Antibody Fv design against Francisella tularensis dihydrofolate reductase

Target, dihydrofolate reductase: DLKNLKKITENKYIVICRKTFESIGRPLPNRKNIILTRNKEYKQDKCLIINSNQDILNYAESKPHYEIFIIARAQIYKEYLKYADRVYIT

Starting Fv, numbered sequentially along each chain: VH: QVQLRESGPGLVKPSQTLSLTCTVSGDSILDGDFFWNWIRQRPGRGLEWIGYITVDSSTEYNPSLRSRIAISLETAKNQLSLRLSSVSAADTAIYYCARQDIEFDEELVTFYFDFWGQGTLVTVSS VL: DIQMTQSPSSLSASVGDRVTITCRASHNIYGKPNWYQQKPGKAPKLLIYANSNLQSGVPSRFSGSGSRTDFTLTISSLQPEDFAAYYCQQIVNYRDTFGQGTRLEIK

Predicted starting complex, target first:
Amino acid sequence: DLKNLKKITENKYIVICRKTFESIGRPLPNRKNIILTRNKEYKQDKCLIINSNQDILNYAESKPHYEIFIIARAQIYKEYLKYADRVYIT
Amino acid sequence: QVQLRESGPGLVKPSQTLSLTCTVSGDSILDGDFFWNWIRQRPGRGLEWIGYITVDSSTEYNPSLRSRIAISLETAKNQLSLRLSSVSAADTAIYYCARQDIEFDEELVTFYFDFWGQGTLVTVSS
Amino acid sequence: DIQMTQSPSSLSASVGDRVTITCRASHNIYGKPNWYQQKPGKAPKLLIYANSNLQSGVPSRFSGSGSRTDFTLTISSLQPEDFAAYYCQQIVNYRDTFGQGTRLEIK
Repeated sequence: DLKNLKKITENKYIVICRKTFESIGRPLPNRKNIILTRNKEYKQDKCLIINSNQDILNYAESKPHYEIFIIARAQIYKEYLKYADRVYIT
Repeated sequence: QVQLRESGPGLVKPSQTLSLTCTVSGDSILDGDFFWNWIRQRPGRGLEWIGYITVDSSTEYNPSLRSRIAISLETAKNQLSLRLSSVSAADTAIYYCARQDIEFDEELVTFYFDFWGQGTLVTVSS
Repeated sequence: DIQMTQSPSSLSASVGDRVTITCRASHNIYGKPNWYQQKPGKAPKLLIYANSNLQSGVPSRFSGSGSRTDFTLTISSLQPEDFAAYYCQQIVNYRDTFGQGTRLEIK
């Protein structure tokens, strides 16, 4: 349910691919905003930058008690099915 | 229901600092994940976004005004404020504060202004 | 230089007319705009958010459509209370950006 997404992502980690972030245009408050981009020189104030899907998975393994929400296209969704009870894809 | 009300001097002299306060009632600015905005409307012109502040103190400002803007929260009074320095006649406008909420729509996020204050006219004149 | 351009800037119409107002972003954006109504001496009021969702209490004669850079607000049968200014708004290049407005007047 997309209307619940705002509430359930509150105070969580959210991962946003770069093109989606540029469409959104700002970090969401009360959330840890992570931008996924292959551009290793990409900078965005108040966001963490992660450069690969594997780095997100490694990060998720290092934070086993955290919920991570991915706001991304369906293609990315399939790469995260292993973590489905902790990773949400819109 | 949430209500917003702007207050401040109606007349400001050129080169001084314009200072406005927005008082929020009916809800706490510490609750939720809203963006708290200032928007103005110069005579005969459309709406111009000034900037926002969030509860975690993140701000963004309109680049054309950035060097002259400071937006802050006064959480004890449930208020946000705007300071605009070095004003000129071009800063004469009706100033609004507005709450901005978030809507998730598939793979997009939309930000919209759901509650506005009634506005306060600030005239910059000698 | 990022702009939201509304067309037309001013429009005269009669009660009962179908009215169309367009909003164009200056370059390709992937978001969905909001639409606001402003009557003289009043604050803006939200009509439509995320392109096509009517705000509570807004009559169904208002609708929004479009995609990418071109978006449209339609009033299917104009009523006397609809004579006002209309603004589209979206985040463009990291800032809240309003169209310049469309003033809808009685013919």

All structures and binding outcomes here are computed predictions, with no experiment behind them.

Trial 1. Against the starting design, our first incumbent, heavy-chain F111R with light-chain Y30I loses on predicted affinity. Heavy-chain Phe111 packs against target Ile24, Arg26 and Leu28, while light-chain Tyr30 only grazes target Ser23. The variant cannot be placed reliably. A positive charge beside Arg26 and two hydrophobic residues is a plausible culprit, though neither change is tested alone.

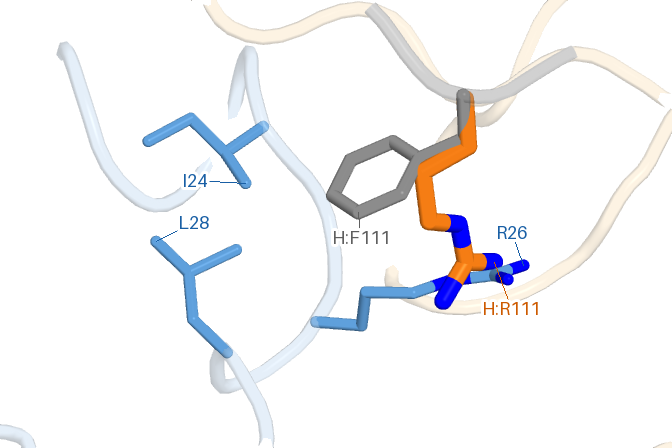
Heavy-chain F111R, overlaid on the earlier pose, near target Ile24, Arg26 and Leu28 (old side chain gray, new orange, target blue). Each close-up shows one of several predicted models, with close polar atoms joined by dashes; a bond that most other predictions lack is treated as absent in the text.

Trial 2. Following heavy-chain Q100F/V109F, predicted affinity falls below the incumbent's. Gln100 hydrogen-bonds to target Arg26 and Val109 rests on target Ile24, but the variant has no dependable binding geometry. Phe100 cannot make that side-chain bond, and Phe109 may be too bulky. Either could be responsible.

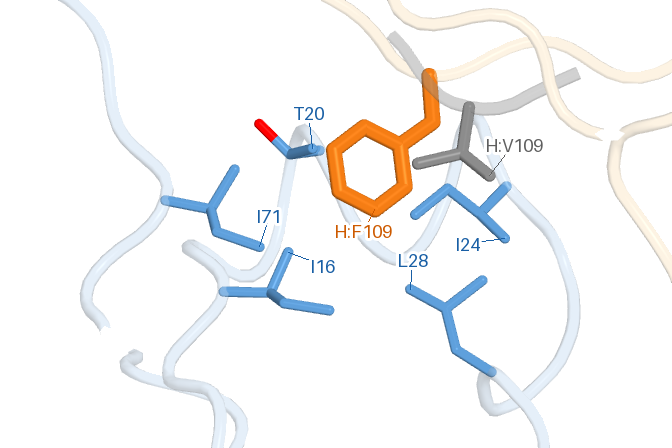
Heavy-chain V109F with target Ile16, Thr20, Ile24, Leu28 and Ile71.

Trial 3. The binder bearing heavy-chain E107Q/L108D and light-chain G31A performs like the incumbent in the prediction. Heavy-chain 107 brushes target Thr20 and Arg73 before and after, heavy-chain 108 stays marginal at target Ser23, and light-chain 31 loses its faint touch there. Such peripheral positions seem to tolerate changes of charge and size.

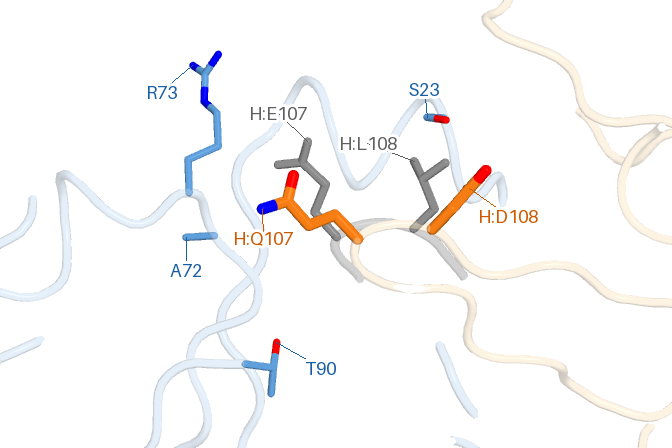
Heavy-chain E107Q/L108D with target Ser23, Ala72 and Arg73.

Trial 4. If heavy-chain G32N goes in, the incumbent is expected to be matched as a binder. Asn32 keeps glycine's backbone hydrogen bond to target Asn30, packs against Asn30 and Glu10, and hydrogen-bonds to Glu10. The additions bring no clear gain, perhaps because exposed polar groups are already well served by water.

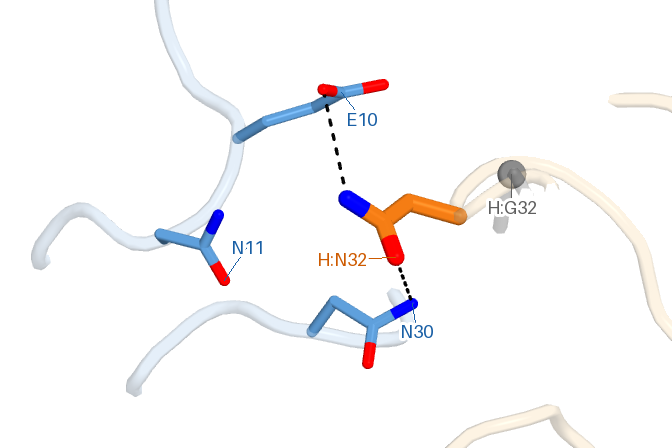
Heavy-chain G32N with target Glu10, Asn11 and Asn30.

Trial 5. With heavy-chain I102F in place, the binder is predicted to outbind the incumbent by a wide margin. Ile102 in CDR-H3 hardly reaches target Lys6, Leu28 and Pro29. Phe102 packs on all three and hydrogen-bonds to Lys6 through its backbone, while heavy-chain Phe104 gains target Ile71. The ring probably fills an underused space, covering leucine, proline and the lysine's hydrocarbon stem. This becomes the incumbent.

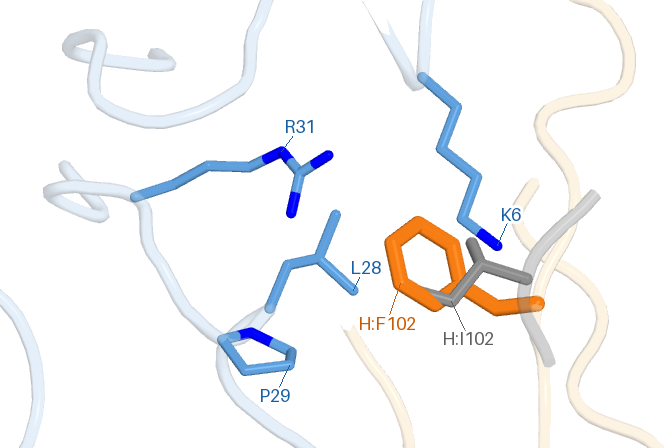
Heavy-chain I102F with target Lys6, Leu28, Pro29 and Arg31.

Trial 6. Against the incumbent, heavy-chain S58D with light-chain K32L wins on predicted affinity. Heavy-chain Ser58 in CDR-H2 only skims target Lys46, whereas Asp58 forms a salt bridge with it and packs on it and Pro27. Light-chain 32 has no lasting target contact either way. The charge pair is the visible explanation, but an indirect effect of the leucine is possible. Both changes carry forward.

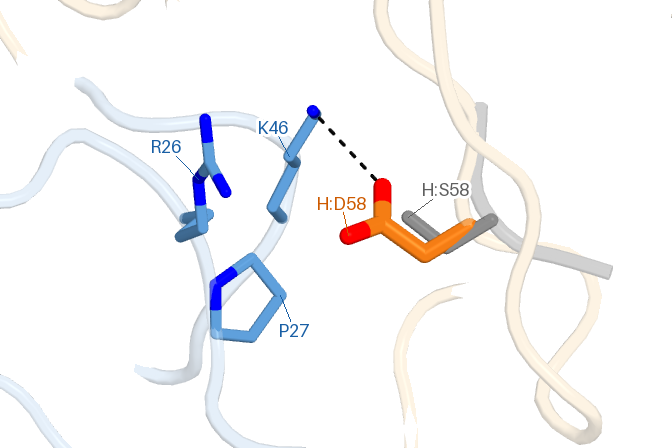
Heavy-chain S58D with target Arg26, Pro27 and Lys46.

Trial 7. Following heavy-chain D58E/D101F/F104Y, predicted affinity drops far below the incumbent's. Asp58 pairs with target Lys46, Asp101 pairs with target Lys6, and Phe104 sits against target Leu5, Lys6, Thr9, Leu28 and Ile71. No trustworthy complex emerges for the variant. It lengthens one salt-bridge partner, removes another and brings a hydroxyl to a largely hydrophobic patch, so the blame cannot be assigned.

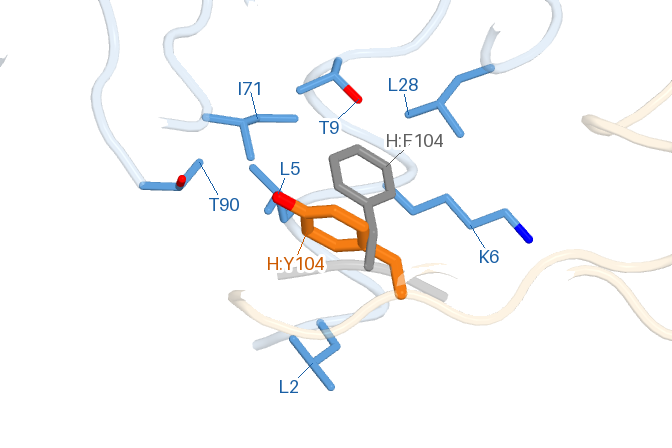
Heavy-chain F104Y with target Leu5, Lys6, Thr9, Leu28 and Ile71.

Trial 8. The binder bearing light-chain I91M is predicted to underperform the incumbent. Ile91 in CDR-L3 packs on target Arg26, and Met91 keeps that contact while adding target Ile24. The contacts do not explain the loss, although flexible methionine may cost more to hold still than branched isoleucine.

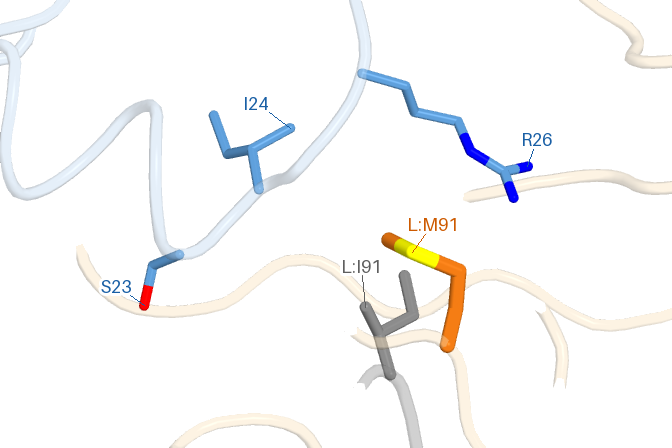
Light-chain I91M with target Ser23, Ile24 and Arg26.

Trial 9. If heavy-chain D105T/V109I/F111I goes in, the incumbent is expected to be outperformed. Val109 packs only on target Ile24, while Ile109, one carbon larger, also reaches Ile16, Thr20 and Leu28. Ile111 keeps target Ile24 and Arg26 but gives up Leu28, which heavy-chain Phe35 now contacts. Position 105 stays marginal. Better filling of the hydrophobic patch is a reasonable reading, though no change is isolated. All three enter the incumbent.

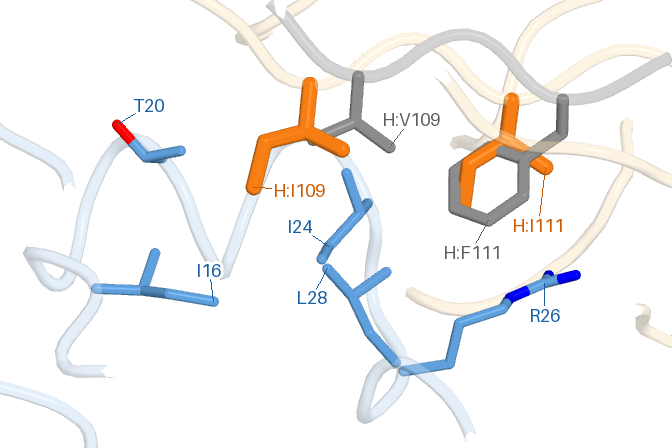
Heavy-chain V109I/F111I with target Ile16, Thr20, Ile24, Arg26 and Leu28.

Trial 10. With heavy-chain F104L/Y112F and light-chain Y30N in place, the binder appears to match the incumbent's predicted binding. Heavy-chain Leu104 retains target Leu5, Lys6 and Leu28, loses Ile71 and adds a backbone hydrogen bond with Leu5. Heavy-chain 112 makes no steady contact either way, and light-chain Asn30 loosens tyrosine's packing on target Lys19. Position 104 seems not to need a ring.

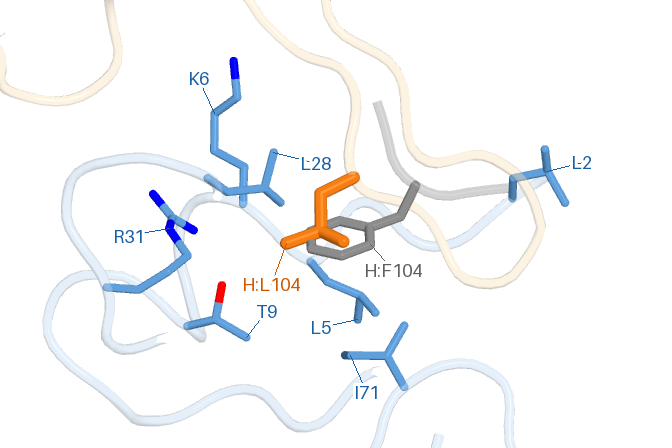
Heavy-chain F104L with target Leu5, Lys6, Leu28 and Ile71.

Trial 11. Against the incumbent, heavy-chain F104M ties on predicted affinity. Met104 keeps phenylalanine's partners, target Leu5, Lys6, Leu28 and Ile71, and adds Ile14 and a backbone bond with Leu5. Elsewhere contacts come and go, with heavy-chain Gly32 losing its bond to target Asn30. A flexible hydrophobic side chain apparently serves as well as the ring.

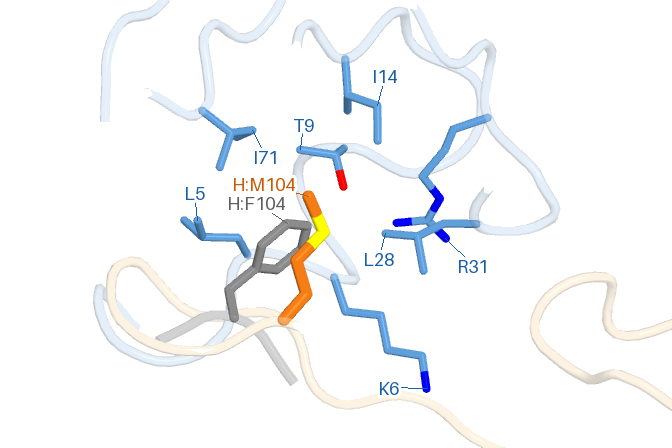
Heavy-chain F104M with target Leu5, Lys6, Ile14, Leu28 and Ile71.

Trial 12. Following heavy-chain F35Q/F104L and light-chain Y94N, predicted affinity stays at the incumbent's level. Heavy-chain Gln35 trades packing on target Arg26 and Leu28 for a hydrogen bond to Arg26, keeping Pro29. Heavy-chain Leu104 again lacks target Ile71. Light-chain Asn94 replaces packing on target Gly25 with hydrogen bonds to Gly25 and Arg26. These bonds may offset the lost packing and the heavy-chain Gly32 and Asp56 bonds lost at target Asn30.

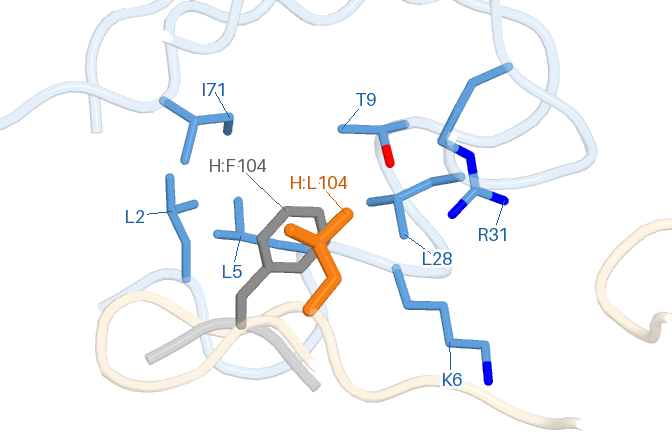
Heavy-chain F104L with target Leu5, Lys6, Thr9, Leu28 and Ile71.

Trial 13. The binder bearing heavy-chain F102L/T105G underperforms the incumbent in the prediction. Leu102 holds on to target Lys6 and Leu28 but no longer covers Pro29, and heavy-chain Phe104 slips off target Ile71. Position 105 just brushes target Leu2 in both forms. Losing the ring is the likelier cause, though glycine could also loosen the loop.

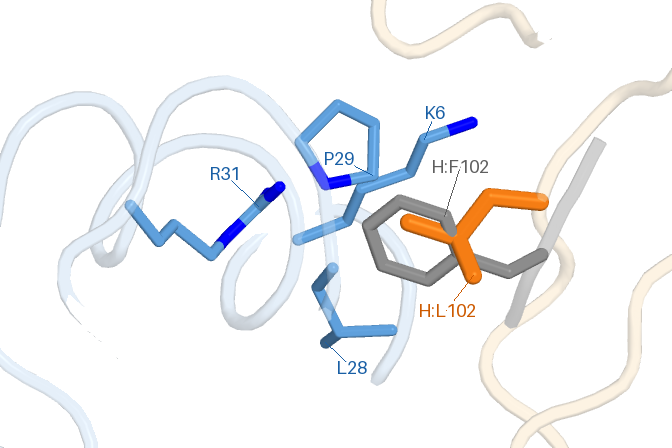
Heavy-chain F102L with target Lys6, Leu28, Pro29 and Arg31.

Trial 14. If heavy-chain F102I and light-chain R95L go in, the incumbent is expected to remain the better binder. Heavy-chain Ile102 keeps target Leu28, Pro29 and the backbone bond to Lys6, but stops packing on that lysine. Light-chain 95 only grazes target Arg26 either way. Together with trial 5, this suggests isoleucine covers too little of the site.

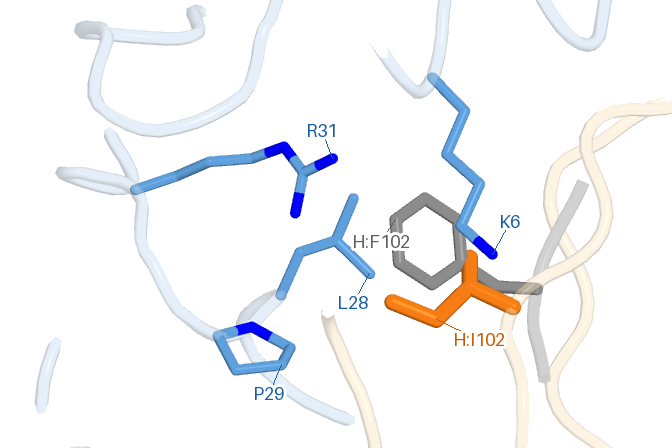
Heavy-chain F102I with target Lys6, Leu28, Pro29 and Arg31.

Trial 15. With heavy-chain I111L in place, the binder is predicted to match the incumbent. Both isomers pack on target Ile24 and Arg26, so hydrophobic bulk probably matters more here than where the side chain branches.

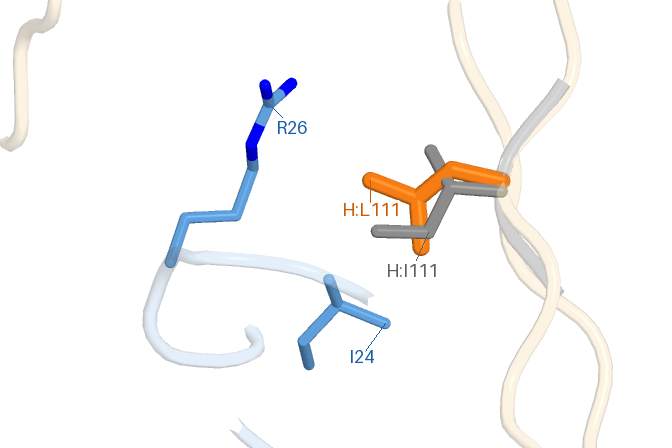
Heavy-chain I111L with target Ile24 and Arg26.

Trial 16. Against the incumbent, heavy-chain F102W ties on predicted affinity. Trp102 preserves phenylalanine's contacts with target Lys6, Leu28 and Pro29 and extends to Arg31. The site has room for the larger ring, but phenylalanine seems to capture the benefit already.

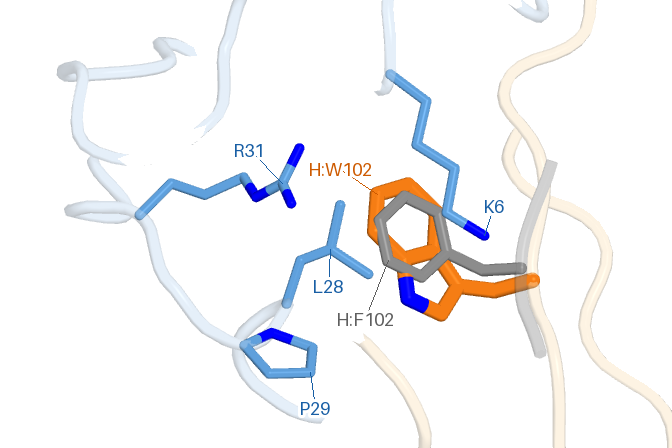
Heavy-chain F102W with target Lys6, Leu28, Pro29 and Arg31.

The best design is the one from trial 9, carrying heavy-chain S58D/I102F/D105T/V109I/F111I and light-chain K32L. Its interface is modelled with confidence, and it is predicted to bind far better than the start.

Final sequence: VH: QVQLRESGPGLVKPSQTLSLTCTVSGDSILDGDFFWNWIRQRPGRGLEWIGYITVDSDTEYNPSLRSRIAISLETAKNQLSLRLSSVSAADTAIYYCARQDFEFTEELITIYFDFWGQGTLVTVSS VL: DIQMTQSPSSLSASVGDRVTITCRASHNIYGLPNWYQQKPGKAPKLLIYANSNLQSGVPSRFSGSGSRTDFTLTISSLQPEDFAAYYCQQIVNYRDTFGQGTRLEIK

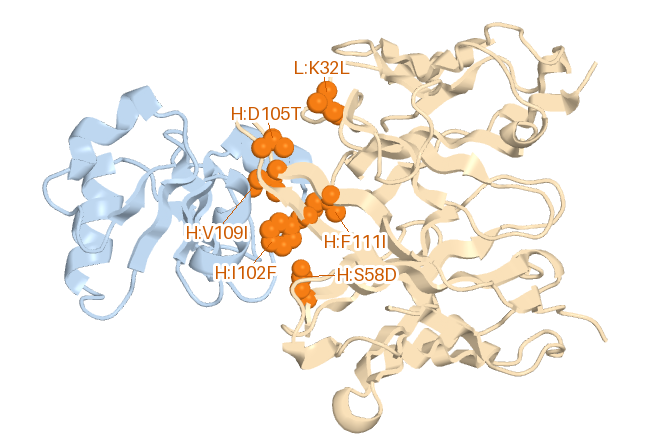
The final complex, target pale blue and binder pale orange, with side chains that differ from the start as orange spheres.

The predictions favor a hydrophobic CDR-H3 surrounded by polar partners for the target's basic residues. The clearest preference is an aromatic, Phe or Trp, at heavy-chain 102, spanning target Lys6, Leu28 and Pro29. Heavy-chain 104 takes Phe, Met or Leu against target Leu5 and Leu28. Around target Ile24, the favored combination is Ile at heavy-chain 109 and Ile or Leu at 111, with Ile kept at light-chain 91.

On the polar side, the best model pairs heavy-chain Asp58 with target Lys46, heavy-chain Asp101 with target Lys6, and heavy-chain Asp33 with target Arg31. Target Arg26 is held by heavy-chain Gln100 and light-chain Asp96.

The predictions disfavor Ile or Leu at heavy-chain 102 and Met at light-chain 91. Arg at heavy-chain 111, Phe at 100, 101 or 109, Tyr at 104 and Glu at 58 also call for caution, though each appears only alongside other changes. Extra contacts alone do not reliably improve predicted binding.